The target was cytidylate kinase from Methanocaldococcus jannaschii.

Target sequence: MIITIGGLPGTGTTTIAKMIAEKYNLRHVCAGFIFREMAKEMGMDLQEFSKYAEQHKEIDEEIDRRQVEIAKQGNVVLEGRLAAWMLLKNGIKPDLTIWFKAPLEVRAERISKRENIDKDVALKKMIEREASEKKRYKEIYNIDLDDLSIYDLVIDTSKWDVEGVFNIVSSAIDNLKK

Starting minibinder sequence: SLEEILLFVIGFFRLGDEGMEAVEEVDFDNIDELRDLLRELEEEAMKRANEKAQPFVEEVFDYLFDELMEAEQ

Predicted structure:
């Protein structure tokens, strides 16, 4: 089983991805997990791997390939904004692709609290960063992040609490057929 | 631990002696100081990363901020 969960910052992807991975006995793989997995594969702790990576810049370019390789093993919730796109561009069809959205104002409030910055500062930072990210994703990967056509589910996570979103995603998984 | 992940971030994103010093000086019991440190490290990592690595920087720091927020709760 291969599930992807993506969304912009402040939409709650990590919390739900962890809960789904636990319920369905799947691996939760995200950016933080990728570098831990790379270190483990090389027989290194994080400090050793950090030193190794400092001297071996080719590792920076292997991150996307490692995501795809790990997803090929199955039994995974792959979390990331590009997760579904990267799998599809590499000929892997996930069993379920999910995108989380939330109103800009809701995300700005969550980011303000998460990063301990004023809401107006968070809002400005988010607008600039998201515009820059969309430009880079299009230029580097030919991916339009606003194209949601690849997702089986698009959920506005401001409409429910965490348990509500979890139950919706769980129901979608339980009703996958055939 | 968070400290181990920050030491990894310093090396992996090539933040140098200045980044290492900032991690060594931070109070790991002070969530506000840790959030300030994460913002500073992210800004520096984005400056140093090539365009292909920038999406990875963004996802790593989103993950770290989420972990810190969960630890606060």

Every structure and binding effect described here was predicted by computation, not measured.

The first round combined Ile5Arg, in the binder's first helix, with Tyr63Asn and Glu70Arg in its fourth. Ile5 had grazed the target's Arg36 and Leu46, Tyr63 had rested on target Cys30 and Gly32, and Glu70 had formed a salt bridge with target Lys18. With these mutations, the binder likely ranked below the starting design, which remained the reference. No reliable pose emerged. Lost aromatic packing and positive charges placed near basic target residues were plausible, but inseparable, causes.

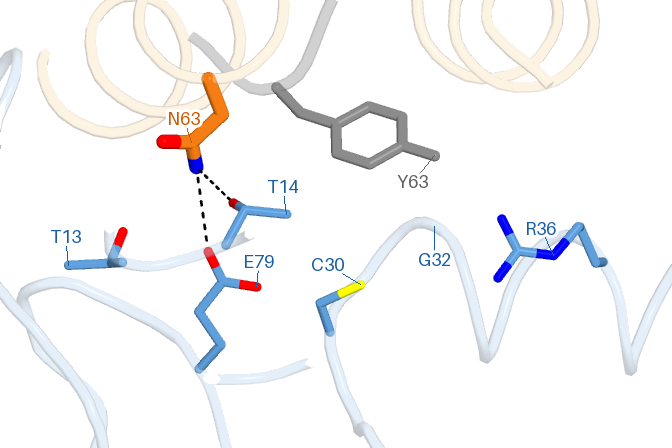
Tyr63Asn near target Cys30, Gly32 and Arg36, with the old side chain gray, the new one orange and target residues blue. Throughout, dashed lines are the polar contacts of just the one model drawn; the text follows the consensus of the predictions, so the two can differ.

Round 2 made Phe56Val and Glu58Lys in the fourth helix. Phe56 had lain against the target's Ile63, and Glu58 had paired with target Arg129 and Arg136. Bearing these substitutions, the binder was predicted to bind less strongly, and both were dropped. The complex could not be modelled with confidence. A lysine would be expected to repel those arginines, although the smaller valine may also have cost packing.

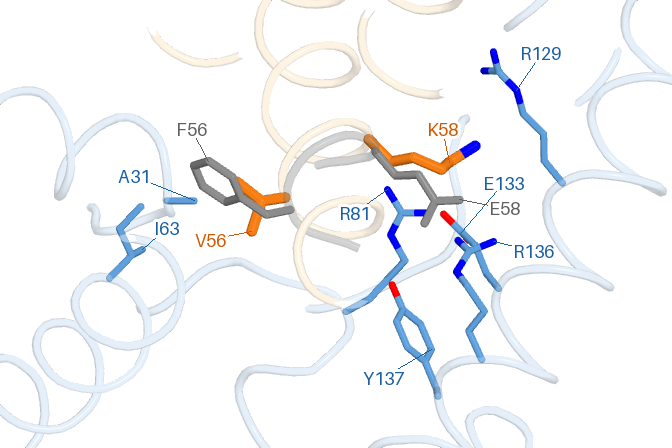
Glu58Lys and Phe56Val with target Ile63, Arg81, Arg129 and Arg136.

Round 3 introduced Lys52Arg and Pro55Asn in the same helix. Lys52 had only brushed the target's Ile140 and Tyr141, while Pro55 had sat against target Tyr137. This pair was flagged as probably tighter than the reference and was carried forward. Arg52 formed a salt bridge with target Glu61 and lay against Asp60 and Ile140. Asn55 kept the tyrosine contact and added a hydrogen bond to target Arg136. Either new polar interaction could have contributed.

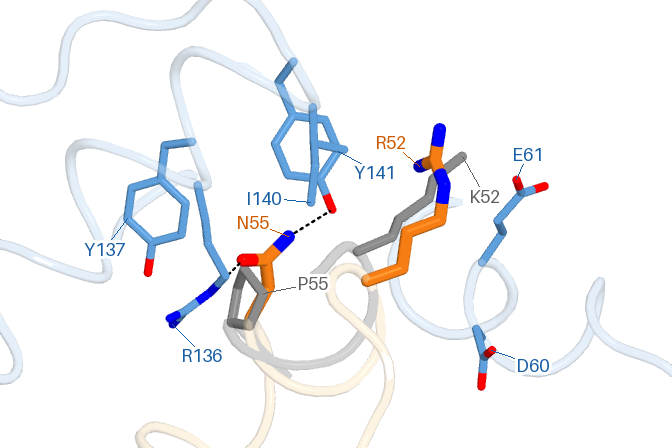
Lys52Arg and Pro55Asn with target Asp60, Glu61, Arg136, Tyr137 and Ile140.

Round 4 tested Glu58Asp alone. In the current reference, Glu58 had paired with the target's Arg81 while lying near the like charge of target Glu133. Given this mutation, predicted binding rose, and the variant became the reference. Asp58 bridged to both Arg81 and Arg129 of the target, though Glu133 remained close. The shorter side chain appeared to place the same charge more favorably among the arginines.

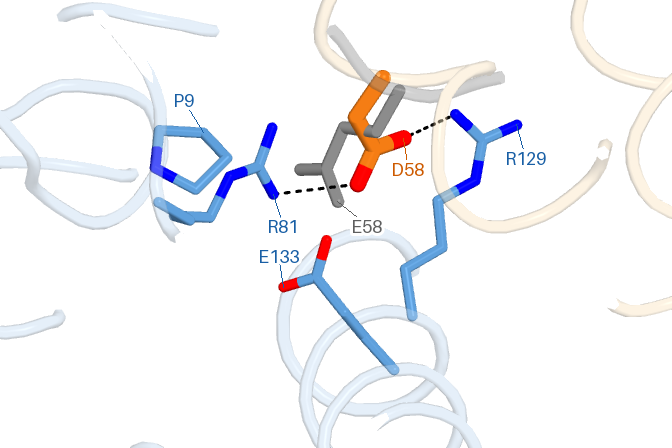
Glu58Asp with target Arg81, Arg129 and Glu133.

Round 5 applied the same shortening next door, as Glu59Asp. Glu59 had touched the target's Ala31 and hydrogen-bonded to the backbone of Arg81, in a target loop. With Glu59Asp, the binder likely ranked below the reference, so glutamate stayed. Asp59 exchanged those contacts for a salt bridge with Arg81, and the binder's Phe8 and Phe12 lost some hydrophobic packing. The new ion pair seemingly did not repay the losses in this background.

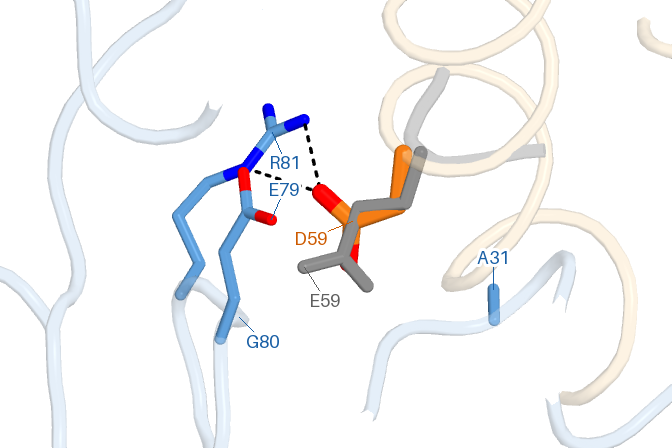
Glu59Asp with target Ala31, Glu79 and Arg81.

Round 6 paired Gln54Leu with Phe56Leu, both in the fourth helix. Gln54 had lain along the target's Arg136, with a backbone hydrogen bond to it, and Phe56 had covered target Ile63 and Asp64. Bearing the two leucines, the binder was expected to bind far less strongly, and the reference stood. The pose shifted, leaving Leu54 on target Arg129 and Leu56 scarcely reaching target Ala31 and Gly32. Losing the hold on Arg136 may have let the helix slip, but neither mutation was tested alone.

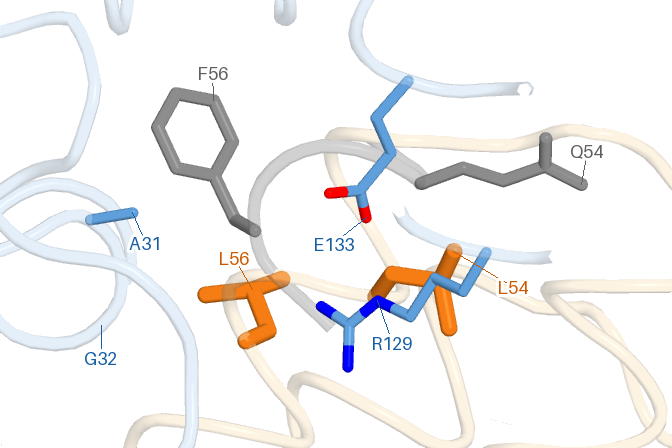
Phe56Leu and Gln54Leu with target Ala31, Gly32, Arg129 and Glu133, the old binder laid onto the new pose.

Round 7 made Phe8His in the first helix and Arg14Met in the following loop. Phe8 had nestled among the target's Phe35, Met38, Ala39, Met42 and Phe49. Arg14 had bonded to the backbone of target Ala53 and paired with target Asp60. The variant was flagged as probably much looser and was discarded. His8 lost touch with the methionines, and Met14 only skimmed target Glu54. A more polar ring in a hydrophobic patch and a missing salt bridge could each have been costly.

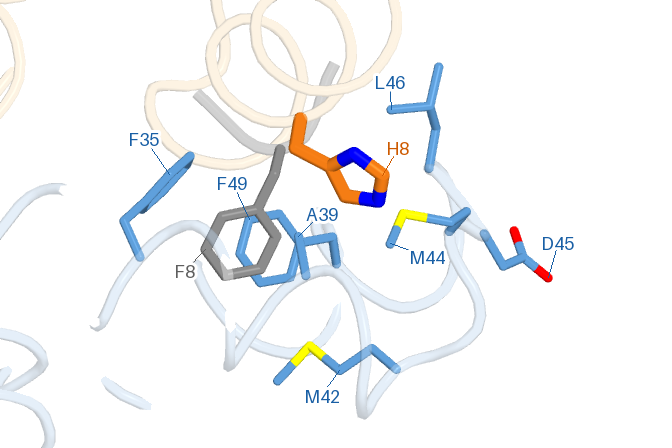
Phe8His with target Phe35, Ala39, Met42 and Phe49.

Round 8 tested Glu42Asp in the third helix. Glu42 had formed salt bridges with the target's Lys125 and Arg129, packing against the latter, while lying near target Glu115. Given Glu42Asp, computed binding dropped, and the mutation was not kept. Asp42 preserved both salt bridges and the nearby like charge but no longer packed on Arg129. The binder's Phe12 and Phe13 also lost packing, so the local contacts alone did not clearly explain the result.

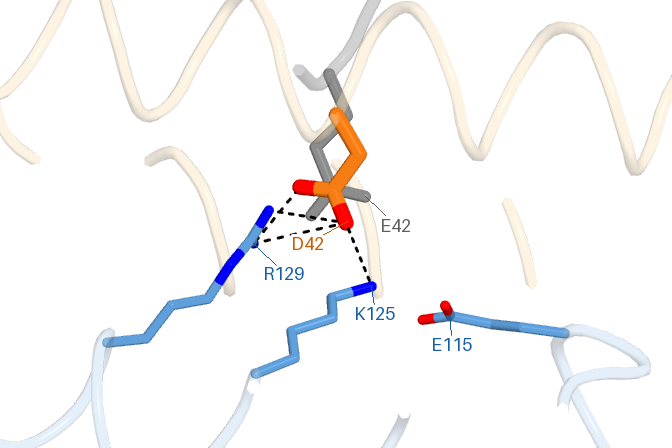
Glu42Asp with target Glu115, Lys125 and Arg129.

Round 9 combined the reversion Asn55Pro with Phe56Leu. Asn55 had hydrogen-bonded to the target's Arg136 and leaned on Tyr137, and Phe56 had touched target Ile63 and Asp64. With this pair, the binder likely ranked below the reference, which was retained. Pro55 still met Tyr137 and Leu56 still met Ile63, but the hydrogen bond from position 55 was gone. This suggested, without proving, that asparagine had contributed in round 3.

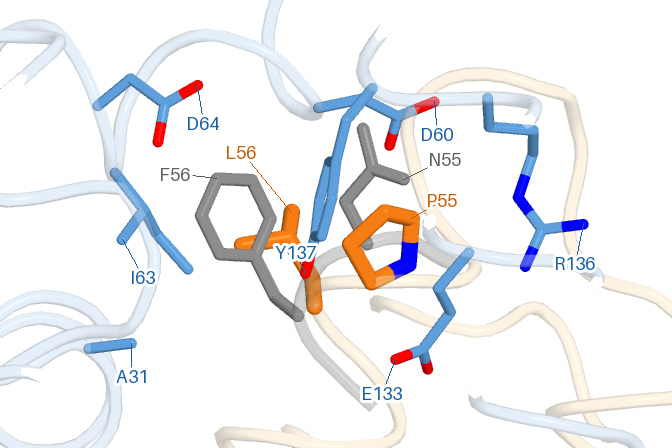
Asn55Pro and Phe56Leu with target Ile63, Asp64, Arg136 and Tyr137.

Round 10 replaced arginines in the loop and the third and fourth helices, through Arg14Ala, Arg39Tyr and Arg52Phe. Arg14 and Arg52 had paired with the target's Asp60 and Glu61, respectively, while Arg39 had bonded to the backbone of target Glu115 and touched Ile117. Bearing these substitutions, the binder was predicted to bind far less strongly, and none was kept. The prediction gave no dependable pose. Removing so much charge and hydrogen bonding at once probably left the binder poorly anchored.

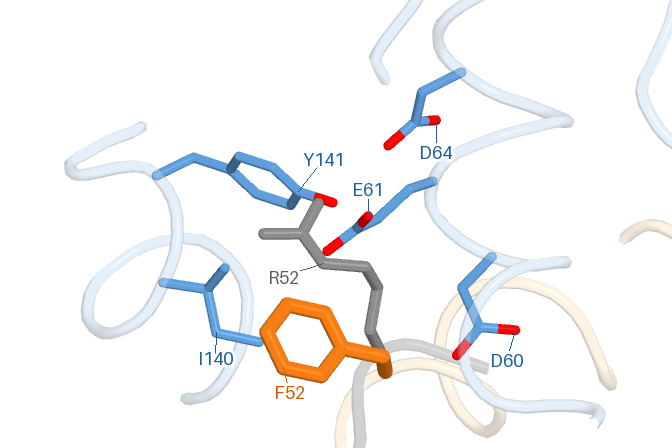
Arg52Phe with target Asp60, Glu61, Asp64 and Ile140.

Round 11 brought together Ile5Phe, Phe56Leu and Glu59Asp. Ile5 had touched the target's Phe35 and Arg36, Phe56 its Ile63 and Asp64, and Glu59 its Ala31 and the Arg81 backbone. The combination was flagged as probably tighter and became the reference. Phe5 extended its packing to target Ala39, Leu56 moved onto target Phe35, and Asp59 lay on Ala31. Better packing around Phe35 was a plausible reason. Since Glu59Asp had lost ground alone and Phe56Leu in other combinations, the new ring may have offset them or changed how they fitted.

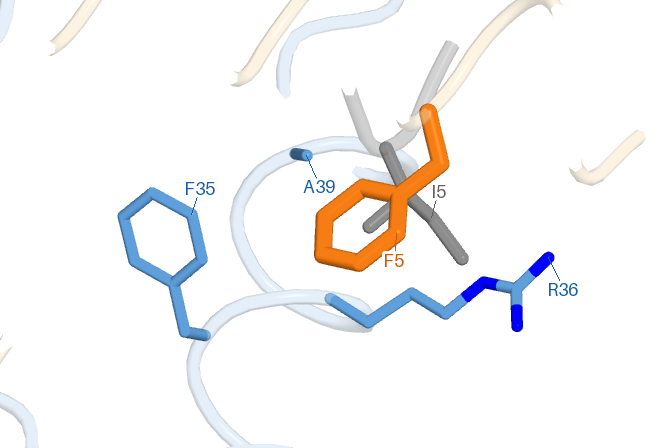
Ile5Phe with target Phe35, Arg36 and Ala39.

Round 12 tested Ala53Gln, at a fourth-helix position that had made no steady target contact. Given this mutation, predicted binding fell, and alanine was retained. Gln53 gained a hydrogen bond to the target's Asp60, but the binder's Phe5 and Phe8 both lost target Ala39, and Phe8 also lost Met44. Accommodating the longer side chain may have disturbed more valuable packing elsewhere.

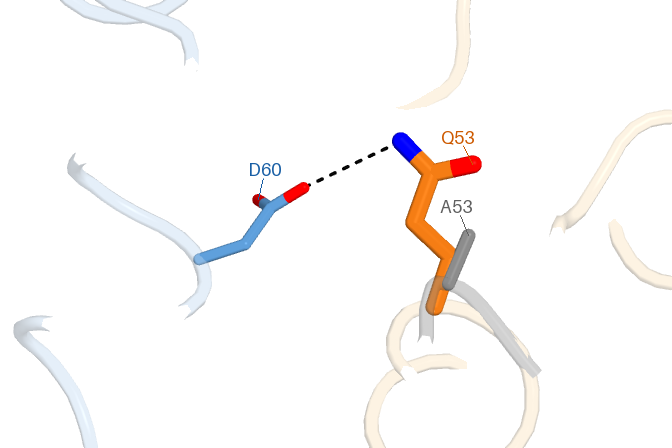
Ala53Gln with target Asp60.

Round 13 made Arg52His, Asp58His and Asp62Gln along the fourth helix. Arg52 had paired with the target's Asp60 and Glu61, Asp58 with its Arg136, and Asp62 with its Arg81 and Arg114. With these mutations, the binder likely ranked far below the reference, and all were rejected. His52 hydrogen-bonded to target Tyr141 and the Asp60 backbone, His58 bonded to target Arg129, and Gln62 made only glancing contacts. Largely neutral side chains apparently could not replace the salt bridges, although the cost of each remained unknown.

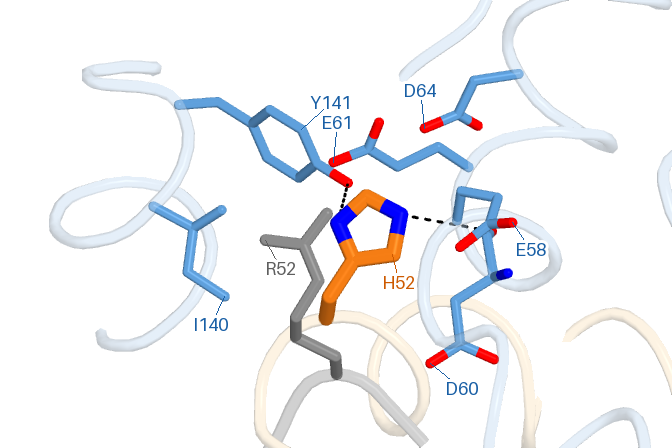
Arg52His with target Asp60, Glu61, Ile140 and Tyr141.

Round 14 tested Asn55Trp alone. Asn55 had retained its hydrogen bond to the target's Arg136 and its contact with Tyr137. Bearing tryptophan, the binder was expected to bind much less strongly, so asparagine stayed. Trp55 reached target Asp64, Leu82, Tyr137 and Tyr141 and hydrogen-bonded to both tyrosines, but lost the bond to Arg136. The binder's Phe5 and Phe8 also gave up contacts. Despite its broad reach, the bulky ring probably fitted at the expense of the surrounding interface.

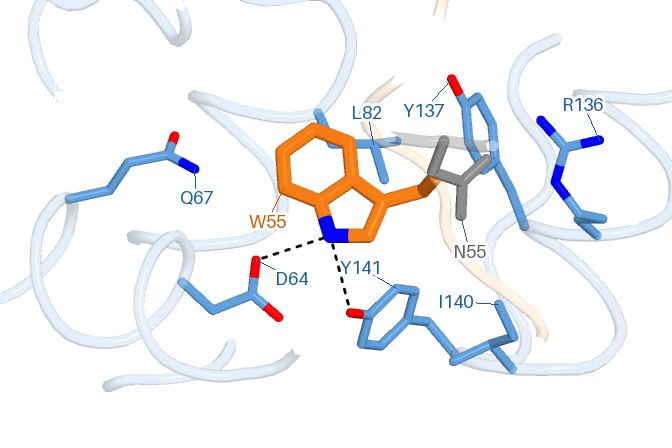
Asn55Trp with target Asp64, Leu82, Arg136, Tyr137 and Tyr141.

Round 15 removed a side chain through Gln54Gly. Gln54 had packed against the target's Arg136 and hydrogen-bonded to it. The variant was flagged as probably far looser and was set aside. The binder shifted, and Gly54 came only faintly into contact with target Asp60, Asp64 and Tyr141. Glycine can destabilize a helix, but the pose had also moved with leucine here, suggesting that glutamine helped position the binder against Arg136.

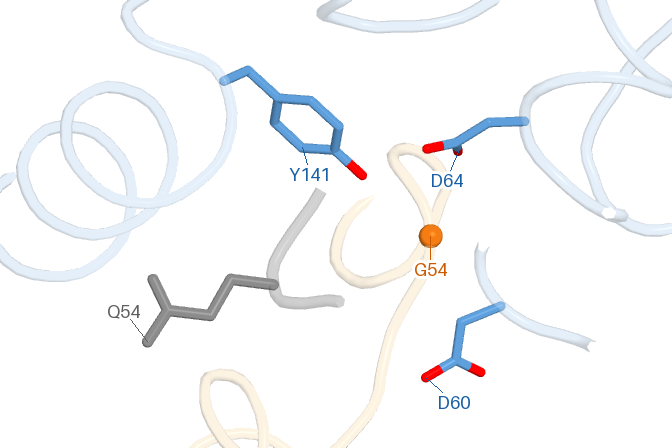
Gln54Gly with target Asp60, Asp64 and Tyr141, the old binder laid onto the new pose.

Round 16 paired Phe12Met in the first helix with Phe65Gln in the fourth. Phe12 had packed against the target's Phe35, Phe49 and Ile59, and Phe65 against its Arg114 and Glu115. Given these mutations, computed binding dropped sharply, and the reference was unchanged. Met12 lost target Phe49 while reaching Tyr52 and Ala53, and Gln65 kept the same neighbors. The contacts explained little, though flexible chains may have covered these surfaces less well than flat rings.

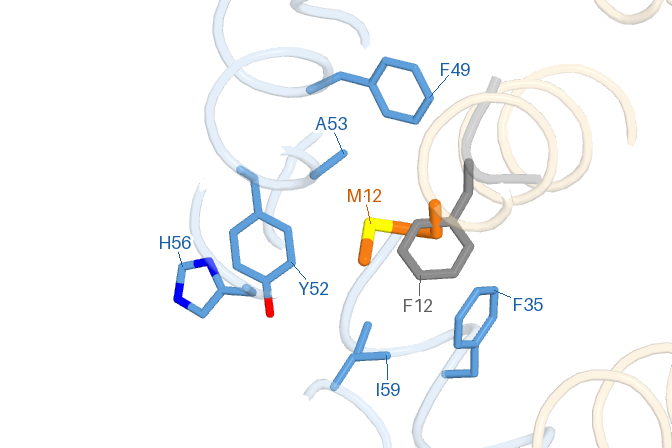
Phe12Met with target Phe35, Phe49, Tyr52, Ala53 and Ile59.

Round 17 combined Phe12Tyr with Glu42Gln. Phe12 had the same partners as before, and Glu42 had still bridged to the target's Lys125 and Arg129 beside the like-charged Glu115. With this pair, the binder likely ranked above the reference, and both mutations were adopted. Tyr12 kept target Phe35 and Phe49 and exchanged Ile59 for Leu46. Gln42 gave up the salt bridges and only brushed target Glu115 and Arg129. Altered aromatic packing or relief of repulsion could have helped, but the pairing left this unresolved.

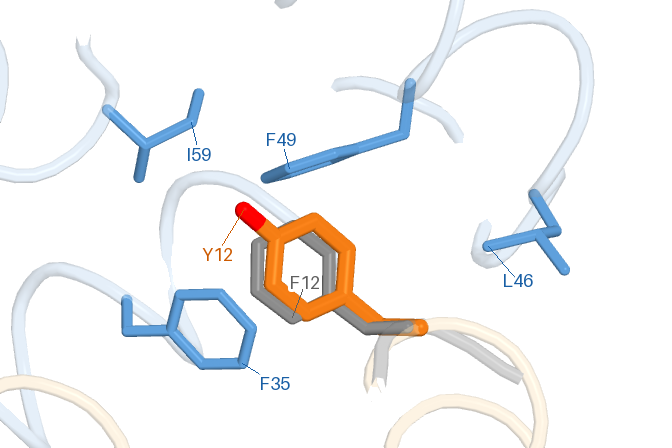
Phe12Tyr with target Phe35, Leu46, Phe49 and Ile59.

This variant was the best overall, with a confidently modelled interface and a predicted ranking far above the start. It carried Ile5Phe, Phe12Tyr, Glu42Gln, Lys52Arg, Pro55Asn, Phe56Leu, Glu58Asp and Glu59Asp.

Final sequence: SLEEFLLFVIGYFRLGDEGMEAVEEVDFDNIDELRDLLRELQEEAMKRANERAQNLVDDVFDYLFDELMEAEQ

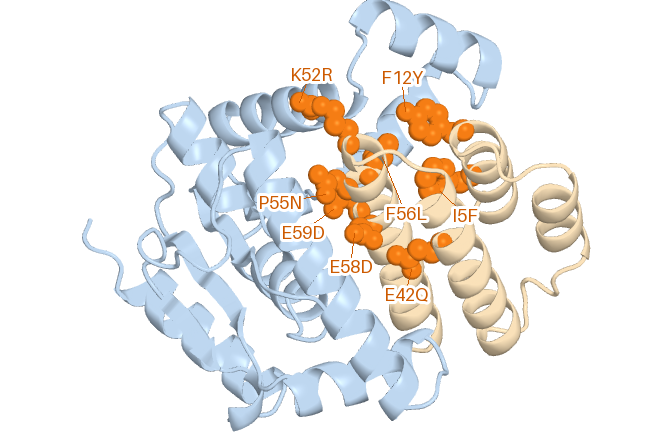
The whole final complex, with the target pale blue, the binder pale orange and side chains that differ from the start as orange spheres.

The predictions favored aromatic residues at binder positions 5, 8 and 12, joined by Leu56 and Val60, over the hydrophobic patch around the target's Phe35. They favored acids at positions 58 and 62, particularly aspartate at 58, facing the target's Arg81, Arg114, Arg129 and Arg136. Between these regions of the binder, Gln54 and Asn55 supplied hydrogen bonds to target Arg136, and Arg52 complemented the acidic surface around target Asp60. The best model also kept the binder's Arg35, Arg39 and Phe65 near target Glu115, Tyr63 on target Gly32, and Glu67 and Glu70 against target Lys18, although none was tested alone.

The clearest changes to avoid were glycine at position 54, tryptophan at 55, glutamine at 53 and aspartate at 42. Combinations that stripped out arginines or aromatic rings, or neutralized or reversed the fourth helix's acids, were also generally disfavored. A new hydrogen bond or salt bridge was no guarantee of stronger predicted binding, especially when it came at the cost of packing around the target's Phe35.